# Mutating a minibinder against a bacterial THEM4 thioesterase

The target is acyl-coenzyme A thioesterase THEM4 from an Actinomycetota bacterium. Its binding site combines an exposed strand edge with a neighbouring helix and residues near the C-terminus.

Target sequence: MDFNEEEIVATVVFKAANEGGPGRAHGGVVAGVFDDVTGYVLRIAQTAAFTGTISVRYHKPTPMEVPLTFRARLNGREDRRLFISADCHDGETLISSCEATYITIDPSLFA

Starting binder, 94 residues: QKIVLLFRAKSPSISIEIELTDDVLRLSVRIDRKILRSKDREKRRRFFREYQELRRAFRAALFVAGPLLDDVKVAEIEYDPGRKKPYVIVPVPQ

In silico complex, binder last:
């Protein structure tokens, strides 16, 4: 399976318990979703790795009570680094985005 | 472009920091690279236990920090293993 051609897609609706400011989802909860979806890319890759960096950019307030689409994909590999990106859209509107770097674990450690 | 440290947690082999710069929240994990090449099974098990513990603390810190990301000055969040839960150190508003 080629990671460069597949995305993780998740539909998320933020409910009242996830409210941070008036009418907007809690920024930490949004970051948690990005942490989850980028981690799922690793499960598809069947690659043991741990987080190096996760950067979340908040472009717009995250709306409540509407279905939002989170998409995540593997962008590339360099040595022991995996580069993963994700985004959150309300329809065609970009709400937030994420870039993550993961560090693969030496396969010999699992033998 | 000022970086404000929101959260820091450390163990012997791992450190985790959360920083906020305007509209970007960044999690950074630093790891003692010798662990990555270790064949010592106990060292690997300890590393994964430490990693999971710090990840749980990070996720808890994100939950506490959320309102601060939207409307208020960024607060420092420290994880104290003796307290079992993260706590917020709120700086005086600027």
């Amino acid at each position: 399976m080629d990671f460069n051609e597949e995305e993780i897609v998740a539909t998320v609706v933020f409910k009242a318990a996830n409210e941070g400011g008036p009418g907007r989802a809690h920024g930490g909860v949004v970051a948690g979703v990005f942490d989850d979806v980028t981690g799922y890319v690793l499960r598809i890759a069947q690659t043991a790795a741990f987080t190096g960096t996760i950067s979340v950019r908040y472009h717009k307030p995250t709306p409540m009570e509407v279905p939002l689409t989170f998409r995540a994909r593997l962008n590339g590999r360099e040595d022991r680094r995996l580069f993963i990106s994700a985004d959150c859209h309300d329809g065609e509107t970009l709400i937030s985005s994420c870039e993550a770097t993961y560090i693969t674990i030496d396969p010999s450690l699992f033998a | 472009q000022k970086i404000v440290l929101l959260f820091r947690a450390k163990s012997p082999s791992i450190s985790i920091e959360i920083e906020l710069t305007d509209d970007v929240l960044r999690l950074s994990v630093r790891i003692d690279r010798k662990i990555l090449r270790s064949k010592d099974r106990e060292k690997r098990r300890r590393f994964f236990r430490e990693y999971q513990e710090l990840r749980r603390a990070f996720r808890a810190a994100l939950f506490v920090a959320g309102p601060l990301l939207d409307d208020v000055k960024v607060a420092e969040i420290e994880y104290d293993p003796g307290r079992k839960k993260p706590y917020v150190i709120v700086p005086v508003p600027q």

The binder's third strand pairs with target Gly52 to Val56, while its second helix lies across target Phe50 and the acidic Asp35 and Asp36. All structures and outcomes here come from computational prediction, not measurement. Each trial mutates the template, meaning the best binder so far.

## L27M/R55I/F58I

Q: What do methionine in the pairing strand and two isoleucines in the second helix do?

A: The variant ranks about level with the template, which is kept. Binder Met27 adds contact with target Thr51, but Ile55 gives up arginine's salt bridge to target Asp35 and hydrogen bond to Thr51. Binder Ile58 makes no lasting contact. Gains and losses may offset each other.

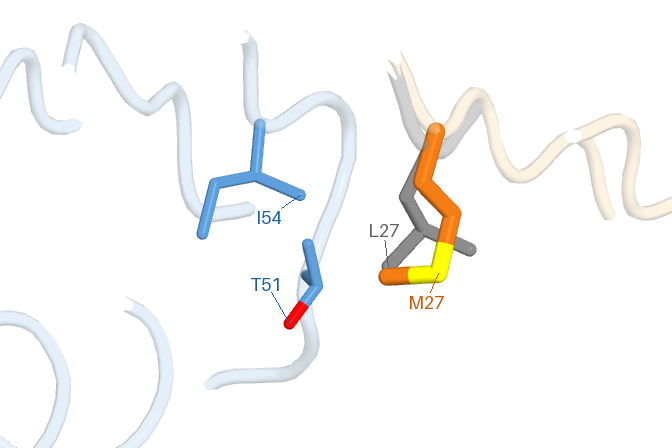
L27M beside target Thr51 and Ile54, with the old side chain gray, the new one orange and target residues blue. These views use one predicted model apiece and draw its polar contacts as dashes; some don't hold up in repeat predictions, and the text doesn't count them.

## V24T/F47L/F58W

Q: What happens with threonine in the strand and two helix phenylalanines replaced?

A: The modelled interface improves, and this becomes the template. Binder Trp58 rests against target Asp35, which phenylalanine only grazed, and Arg55 gains a salt bridge to target Asp36. Binder Leu47 still meets target Phe50, while Thr24 loosens contact with target Arg57. The larger ring plausibly helps, though its effect is not isolated.

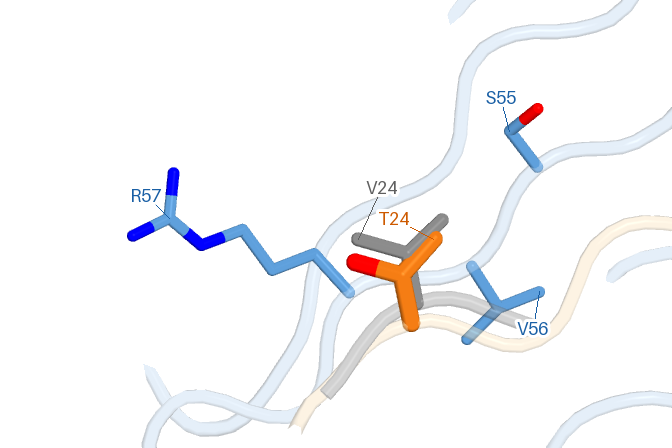
V24T beside target Ser55, Val56 and Arg57.

## Y51H/D70F

Q: How do histidine in the second helix and phenylalanine in the following loop fare?

A: They score above the template and are carried forward. Binder His51 keeps tyrosine's contact with target Phe50 and hydrogen bond to the Thr51 backbone. The binder shifts, and its Trp58 now hydrogen-bonds to target Asp35 and lies against Thr51, perhaps using room left by the smaller ring. Binder position 70 has no stable contact before or after.

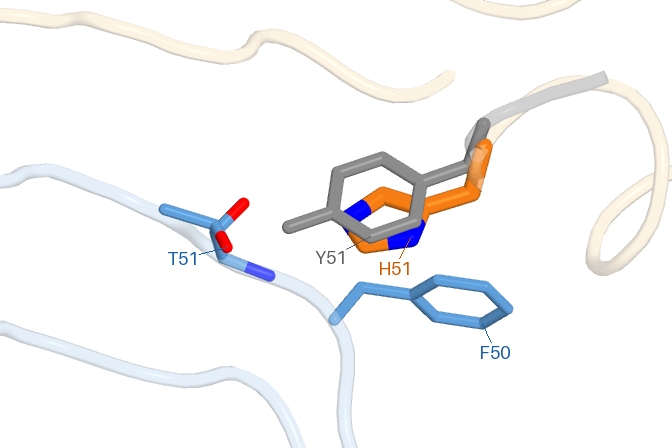
Y51H beside target Phe50 and Thr51.

## T24I/L27R/R37K/F63W

Q: What follows from two strand mutations and one in each helix?

A: The variant ranks far lower, and the model cannot place it reliably. Binder Leu27 had nestled against target Ile54, whereas the other replaced residues only brushed the target. Putting charged arginine into that hydrophobic contact is the likeliest cause.

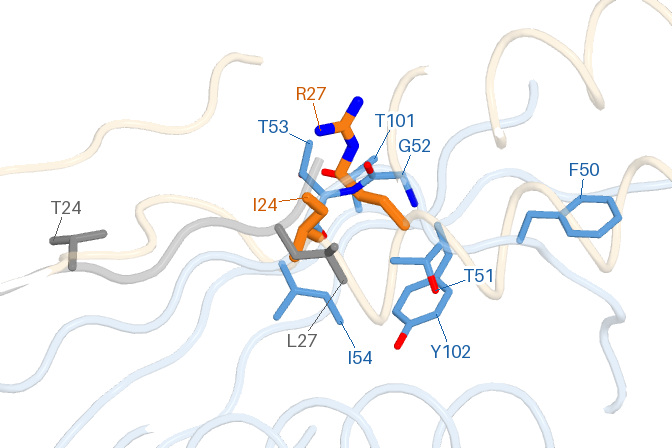
L27R and T24I laid onto the earlier design's pose, near target Phe50 to Ile54, Thr101 and Tyr102.

## I31V/V88L

Q: What if a pairing-strand residue shrinks and a fifth-strand residue grows?

A: This design scores below the template. Binder Val31, a methyl group short of isoleucine, no longer holds target Phe50, and in the shifted complex Trp58 loses its hydrogen bond to target Asp35. Binder position 88 stays off the interface, so the shorter side chain is the more direct suspect.

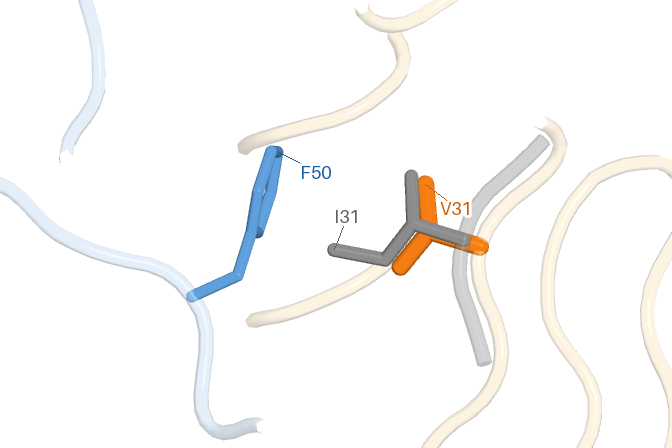
I31V beside target Phe50.

## F48A/R55H/V92L

Q: How does the binder respond to two shorter helix side chains and leucine near its tail?

A: The modelled interface deteriorates. Binder His55 offers a hydrogen bond to target Asp35 where arginine formed salt bridges with Asp35 and Asp36; mostly neutral histidine probably suits these acids less well. Binder Ala48 also gives up packing against target Phe50 and Phe110, so the blame cannot be assigned. Binder Leu92 has no lasting target contact.

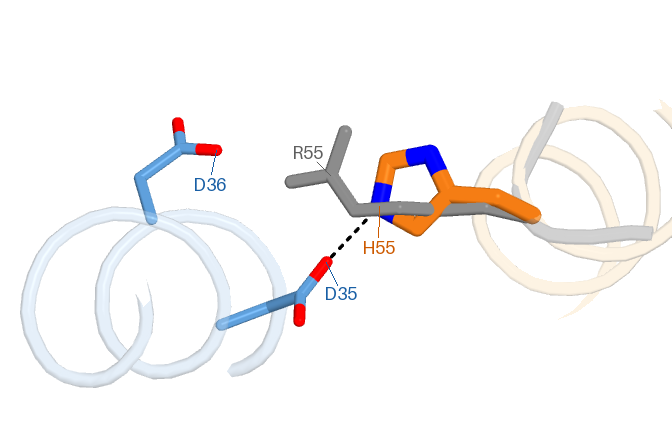
R55H beside target Asp35 and Asp36.

## L27I/V29L/I31V/F48A

Q: What comes of reshaping three hydrophobic strand residues alongside a helix alanine?

A: By the model, this variant is far less likely to bind. The strand's backbone hydrogen bonds survive, but side-chain packing is lost between binder 27 and target Ile54, binder 29 and target Gly52, and binder 48 and target Phe50. Binder Val31 still touches that ring. Together, these modest changes may loosen the hydrophobic fit.

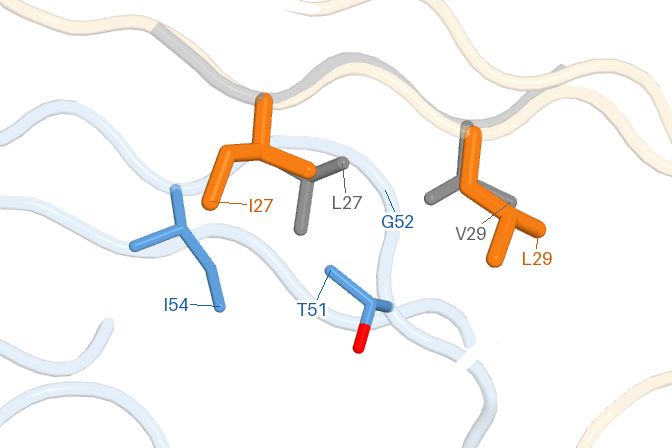
L27I and V29L beside target Thr51, Gly52 and Ile54.

## T24D/W58K/G66T/L69W

Q: What do new charges in the strand and second helix do, together with larger loop residues?

A: They score far below the template, with no dependable complex predicted. Binder Trp58 had engaged target Asp35 and Thr51, and the Gly66 backbone had bonded to target His26. Lysine could pair with an acid but lacks tryptophan's broad surface, one possible cause among several.

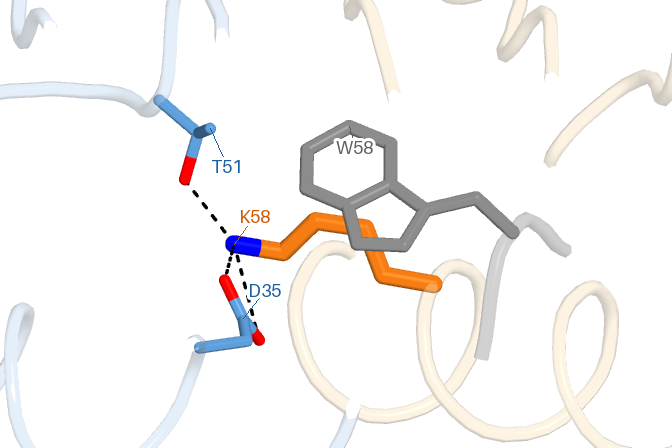
W58K beside target Asp35 and Thr51.

## L25V/R44K/L69V

Q: What if strand and loop leucines become valine, and a helix arginine becomes lysine?

A: The design ranks far lower. Binder Val25 keeps its backbone bond to target Val56 but loses leucine's contact with Ala31, suggesting that reach matters here. Binder Lys44 still touches target Leu109 and Val69 newly meets target Tyr58, while the binder's Leu62 leaves target Gly28.

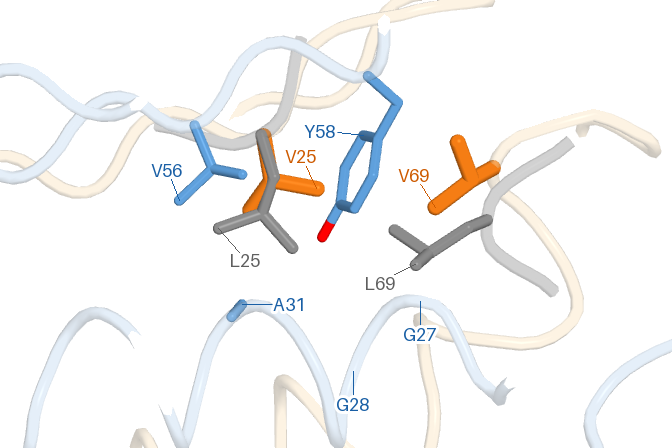
L25V and L69V beside target Gly27, Gly28, Ala31, Val56 and Tyr58.

## I31W/G66Q

Q: How do tryptophan in the strand and glutamine in the loop fare?

A: The modelled interface deteriorates sharply. Binder Trp31 keeps contact with target Phe50 and adds a bond to the Thr51 backbone, while Gln66 trades glycine's backbone bond to target His26 for packing. The binder moves, and its Trp58 loses target Asp35 and Thr51, perhaps displaced by the added bulk.

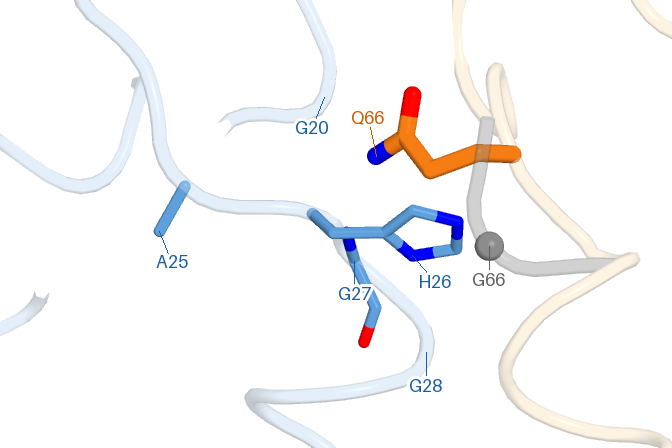
G66Q beside target Gly20 and Ala25 to Gly28.

## L27I/V29L/R33E/F63R

Q: What happens when two strand swaps return with a charge change in each helix?

A: The variant ranks higher and becomes the template. Binder Glu33 forms a salt bridge with target Arg80, where the like-charged arginine had no stable partner, and binder Arg63 makes a backbone hydrogen bond with target His26. Binder Ile27 and Leu29 preserve the pairing and sit against target Ile54 and Thr51. Their earlier poor showing therefore seems to depend on the accompanying mutations.

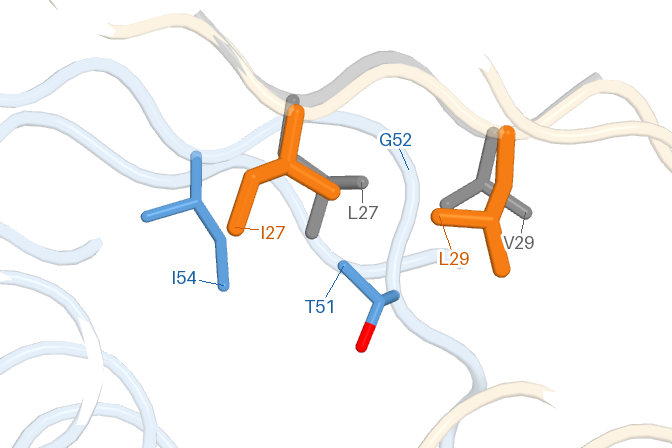
L27I and V29L beside target Thr51, Gly52 and Ile54.

## R26E/R37G/R55Q/I89L

Q: What follows from replacing three arginines and a fifth-strand isoleucine?

A: Binding becomes less likely, by the model. Binder Gln55 hydrogen-bonds to target Asp35 but cannot keep arginine's salt bridges. Binder Glu26 exchanges a hydrogen bond to target Ser55 for contact with Thr53. Binder Gly37 removes a positive charge near target Arg80, apparently too little compensation, and the binder's Leu89 stays off the interface.

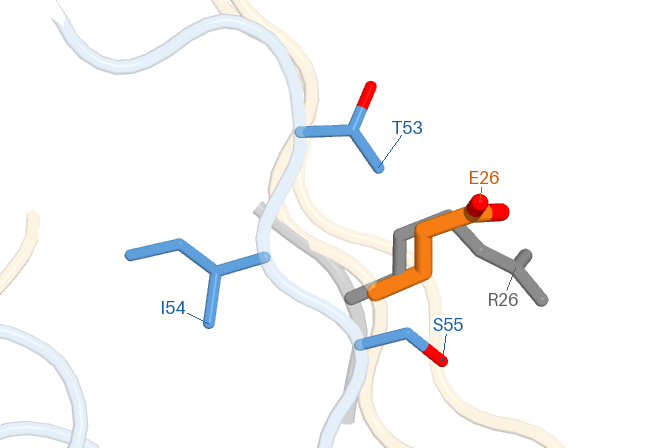
R26E beside target Thr53, Ile54 and Ser55.

## R26K/L29P/K73A/V88I

Q: What do lysine and proline in the pairing strand do, with two mutations outside the interface?

A: The result scores far below the template. Proline has no backbone amide hydrogen, and binder Pro29 loses the bond to target Gly52, probably disrupting the strand pairing. Binder Lys26 touches target Thr53 but drops arginine's bond to Ser55.

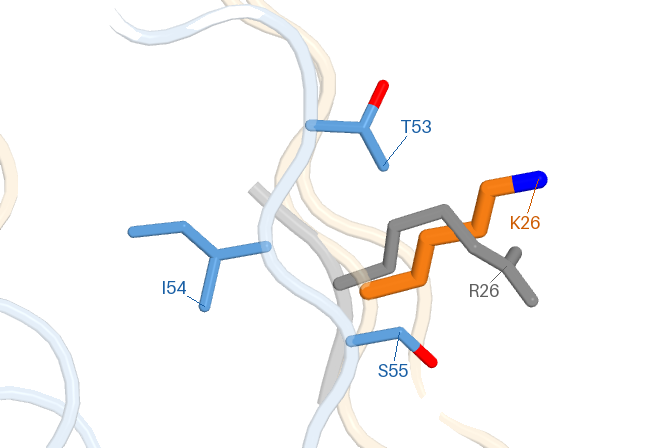
R26K beside target Thr53, Ile54 and Ser55.

## K39L/V72F/I77M

Q: How do new hydrophobic side chains in two loops and the fourth strand fare?

A: They rank lower. Binder Leu39 loses lysine's contact with target Leu109, and as the binder shifts its Leu36 leaves target Phe50. Binder positions 72 and 77 hold no target residue before or after, so any effect of theirs is probably indirect.

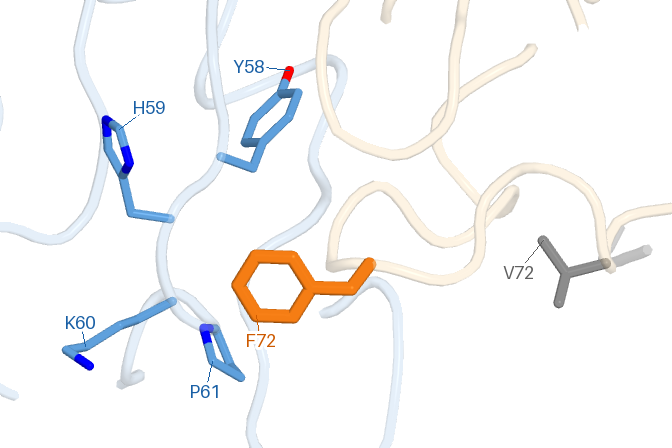
V72F near target Tyr58 to Pro61, with the old binder laid onto the new pose.

## L29E/V74E/I77V

Q: What if glutamates enter the pairing strand and a loop, with valine in the fourth strand?

A: The modelled interface deteriorates greatly. Binder Glu29 keeps leucine's contacts with target Thr51 and Gly52, but the binder's Leu47 leaves target Phe50 and its His51 loses the bond to the target Thr51 backbone. A partly buried charge may unsettle this region. The other mutated positions remain off the interface.

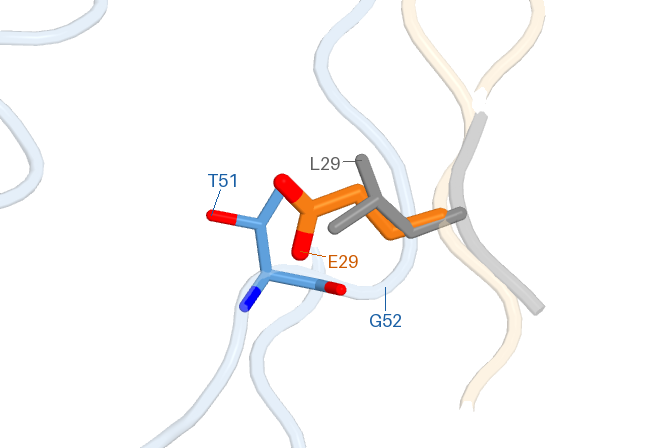
L29E beside target Thr51 and Gly52.

## V72W/K73I/E78V

Q: What comes of mutating two loop residues and a fourth-strand glutamate?

A: The variant scores below the template. None of these binder positions engages the target in either design, so the contacts do not explain the drop.

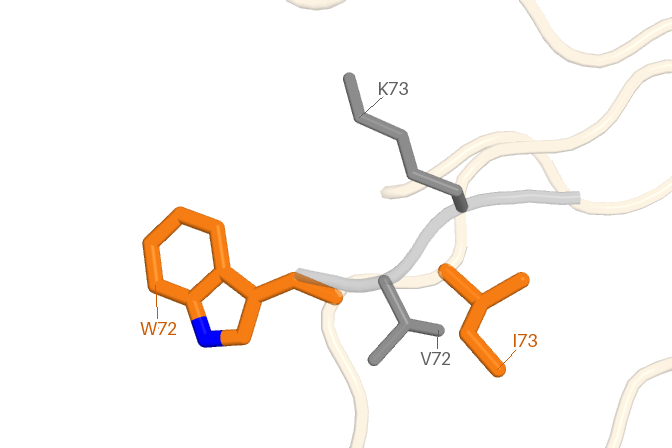
V72W and K73I, with the old binder laid onto the new pose and no target residue close enough to draw.

## S38I/L47A

Q: What happens with isoleucine between the helices and alanine in the second helix?

A: The design ranks far lower and finds no reliable placement. Binder Leu47 had pressed against target Phe50, which alanine is probably too short to reach from there. Binder Ser38 only skimmed target Leu109, though branched isoleucine could also distort its loop.

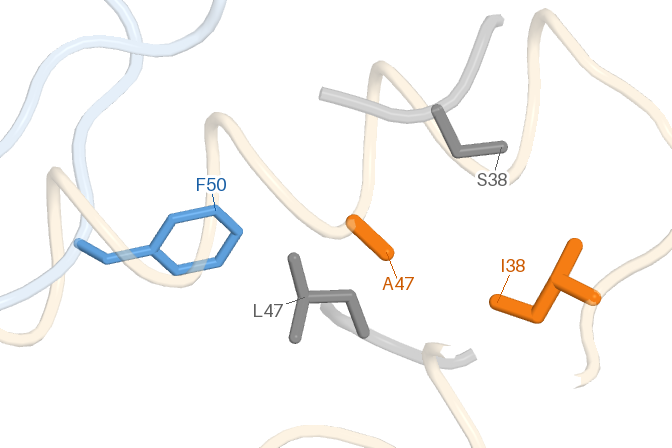
L47A and S38I laid onto the earlier design's pose, near target Phe50.

## R44Q/F48A/Q52A

Q: How do three smaller side chains along the second helix fare?

A: They score above the template and are kept. Binder Gln44 retains contact with target Leu109, and after a shift Ala48 meets target Phe110 as well as Phe50. Binder Arg41 moves its hydrogen bond from the target's Ala111 backbone to that of Ser108, while binder position 52 remains unengaged. Less bulk may let the helix settle differently, but F48A also appeared in lower-ranked variants, so its value seems to depend on context.

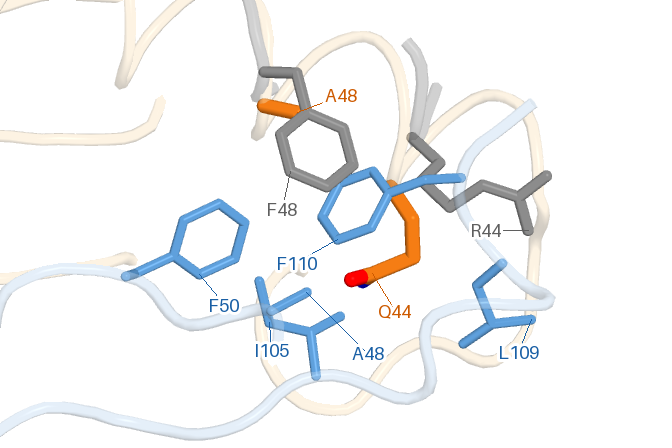
R44Q and F48A beside target Ala48, Phe50, Ile105, Leu109 and Phe110.

## The resulting design

The best design carries V24T/L27I/V29L/R33E/R44Q/F47L/F48A/Y51H/Q52A/F58W/F63R/D70F. It ranks far above the start, with a confidently predicted interface.

Final sequence: QKIVLLFRAKSPSISIEIELTDDTLRISLRIDEKILRSKDREKQRRLAREHAELRRAWRAALRVAGPLLFDVKVAEIEYDPGRKKPYVIVPVPQ

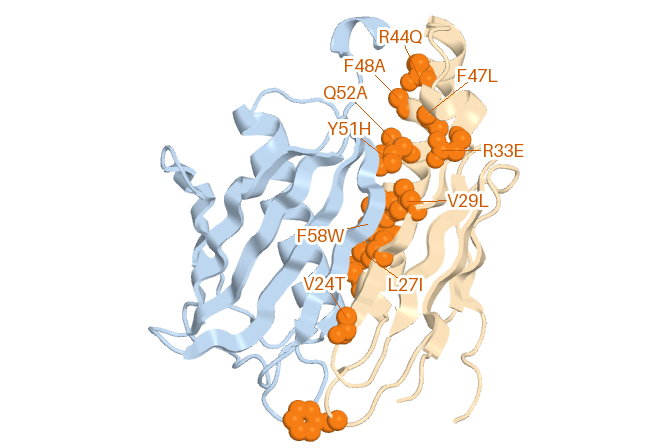
The final complex, with the target pale blue, the binder pale orange and side chains that differ from the start as orange spheres.

## What this target wants from a binder

The predictions favor a strand whose backbone pairs with target Gly52, Ile54 and Val56, with hydrophobic side chains at binder 25, 27 and 29, here leucine, isoleucine and leucine. Binder Asp23 and Arg26 supply polar partners for target Arg57 and Ser55. Around target Phe50, they favor medium-sized hydrophobic residues, binder Ile31, Leu36 and Leu47, with His51 also bonding to target Thr51. Binder position 48 can be small in the right setting.

Facing target Asp35 and Asp36, the favored arrangement is binder Trp58 flanked by Arg55 and Arg59, although one early variant lost Arg55 without a net penalty.

Because the mutations came in groups, the cautions are inferences. The predictions disfavor charge at binder 27 or 29, proline in the pairing strand, shorter side chains at 25, 31 or 47, and extra bulk at 31 or 66.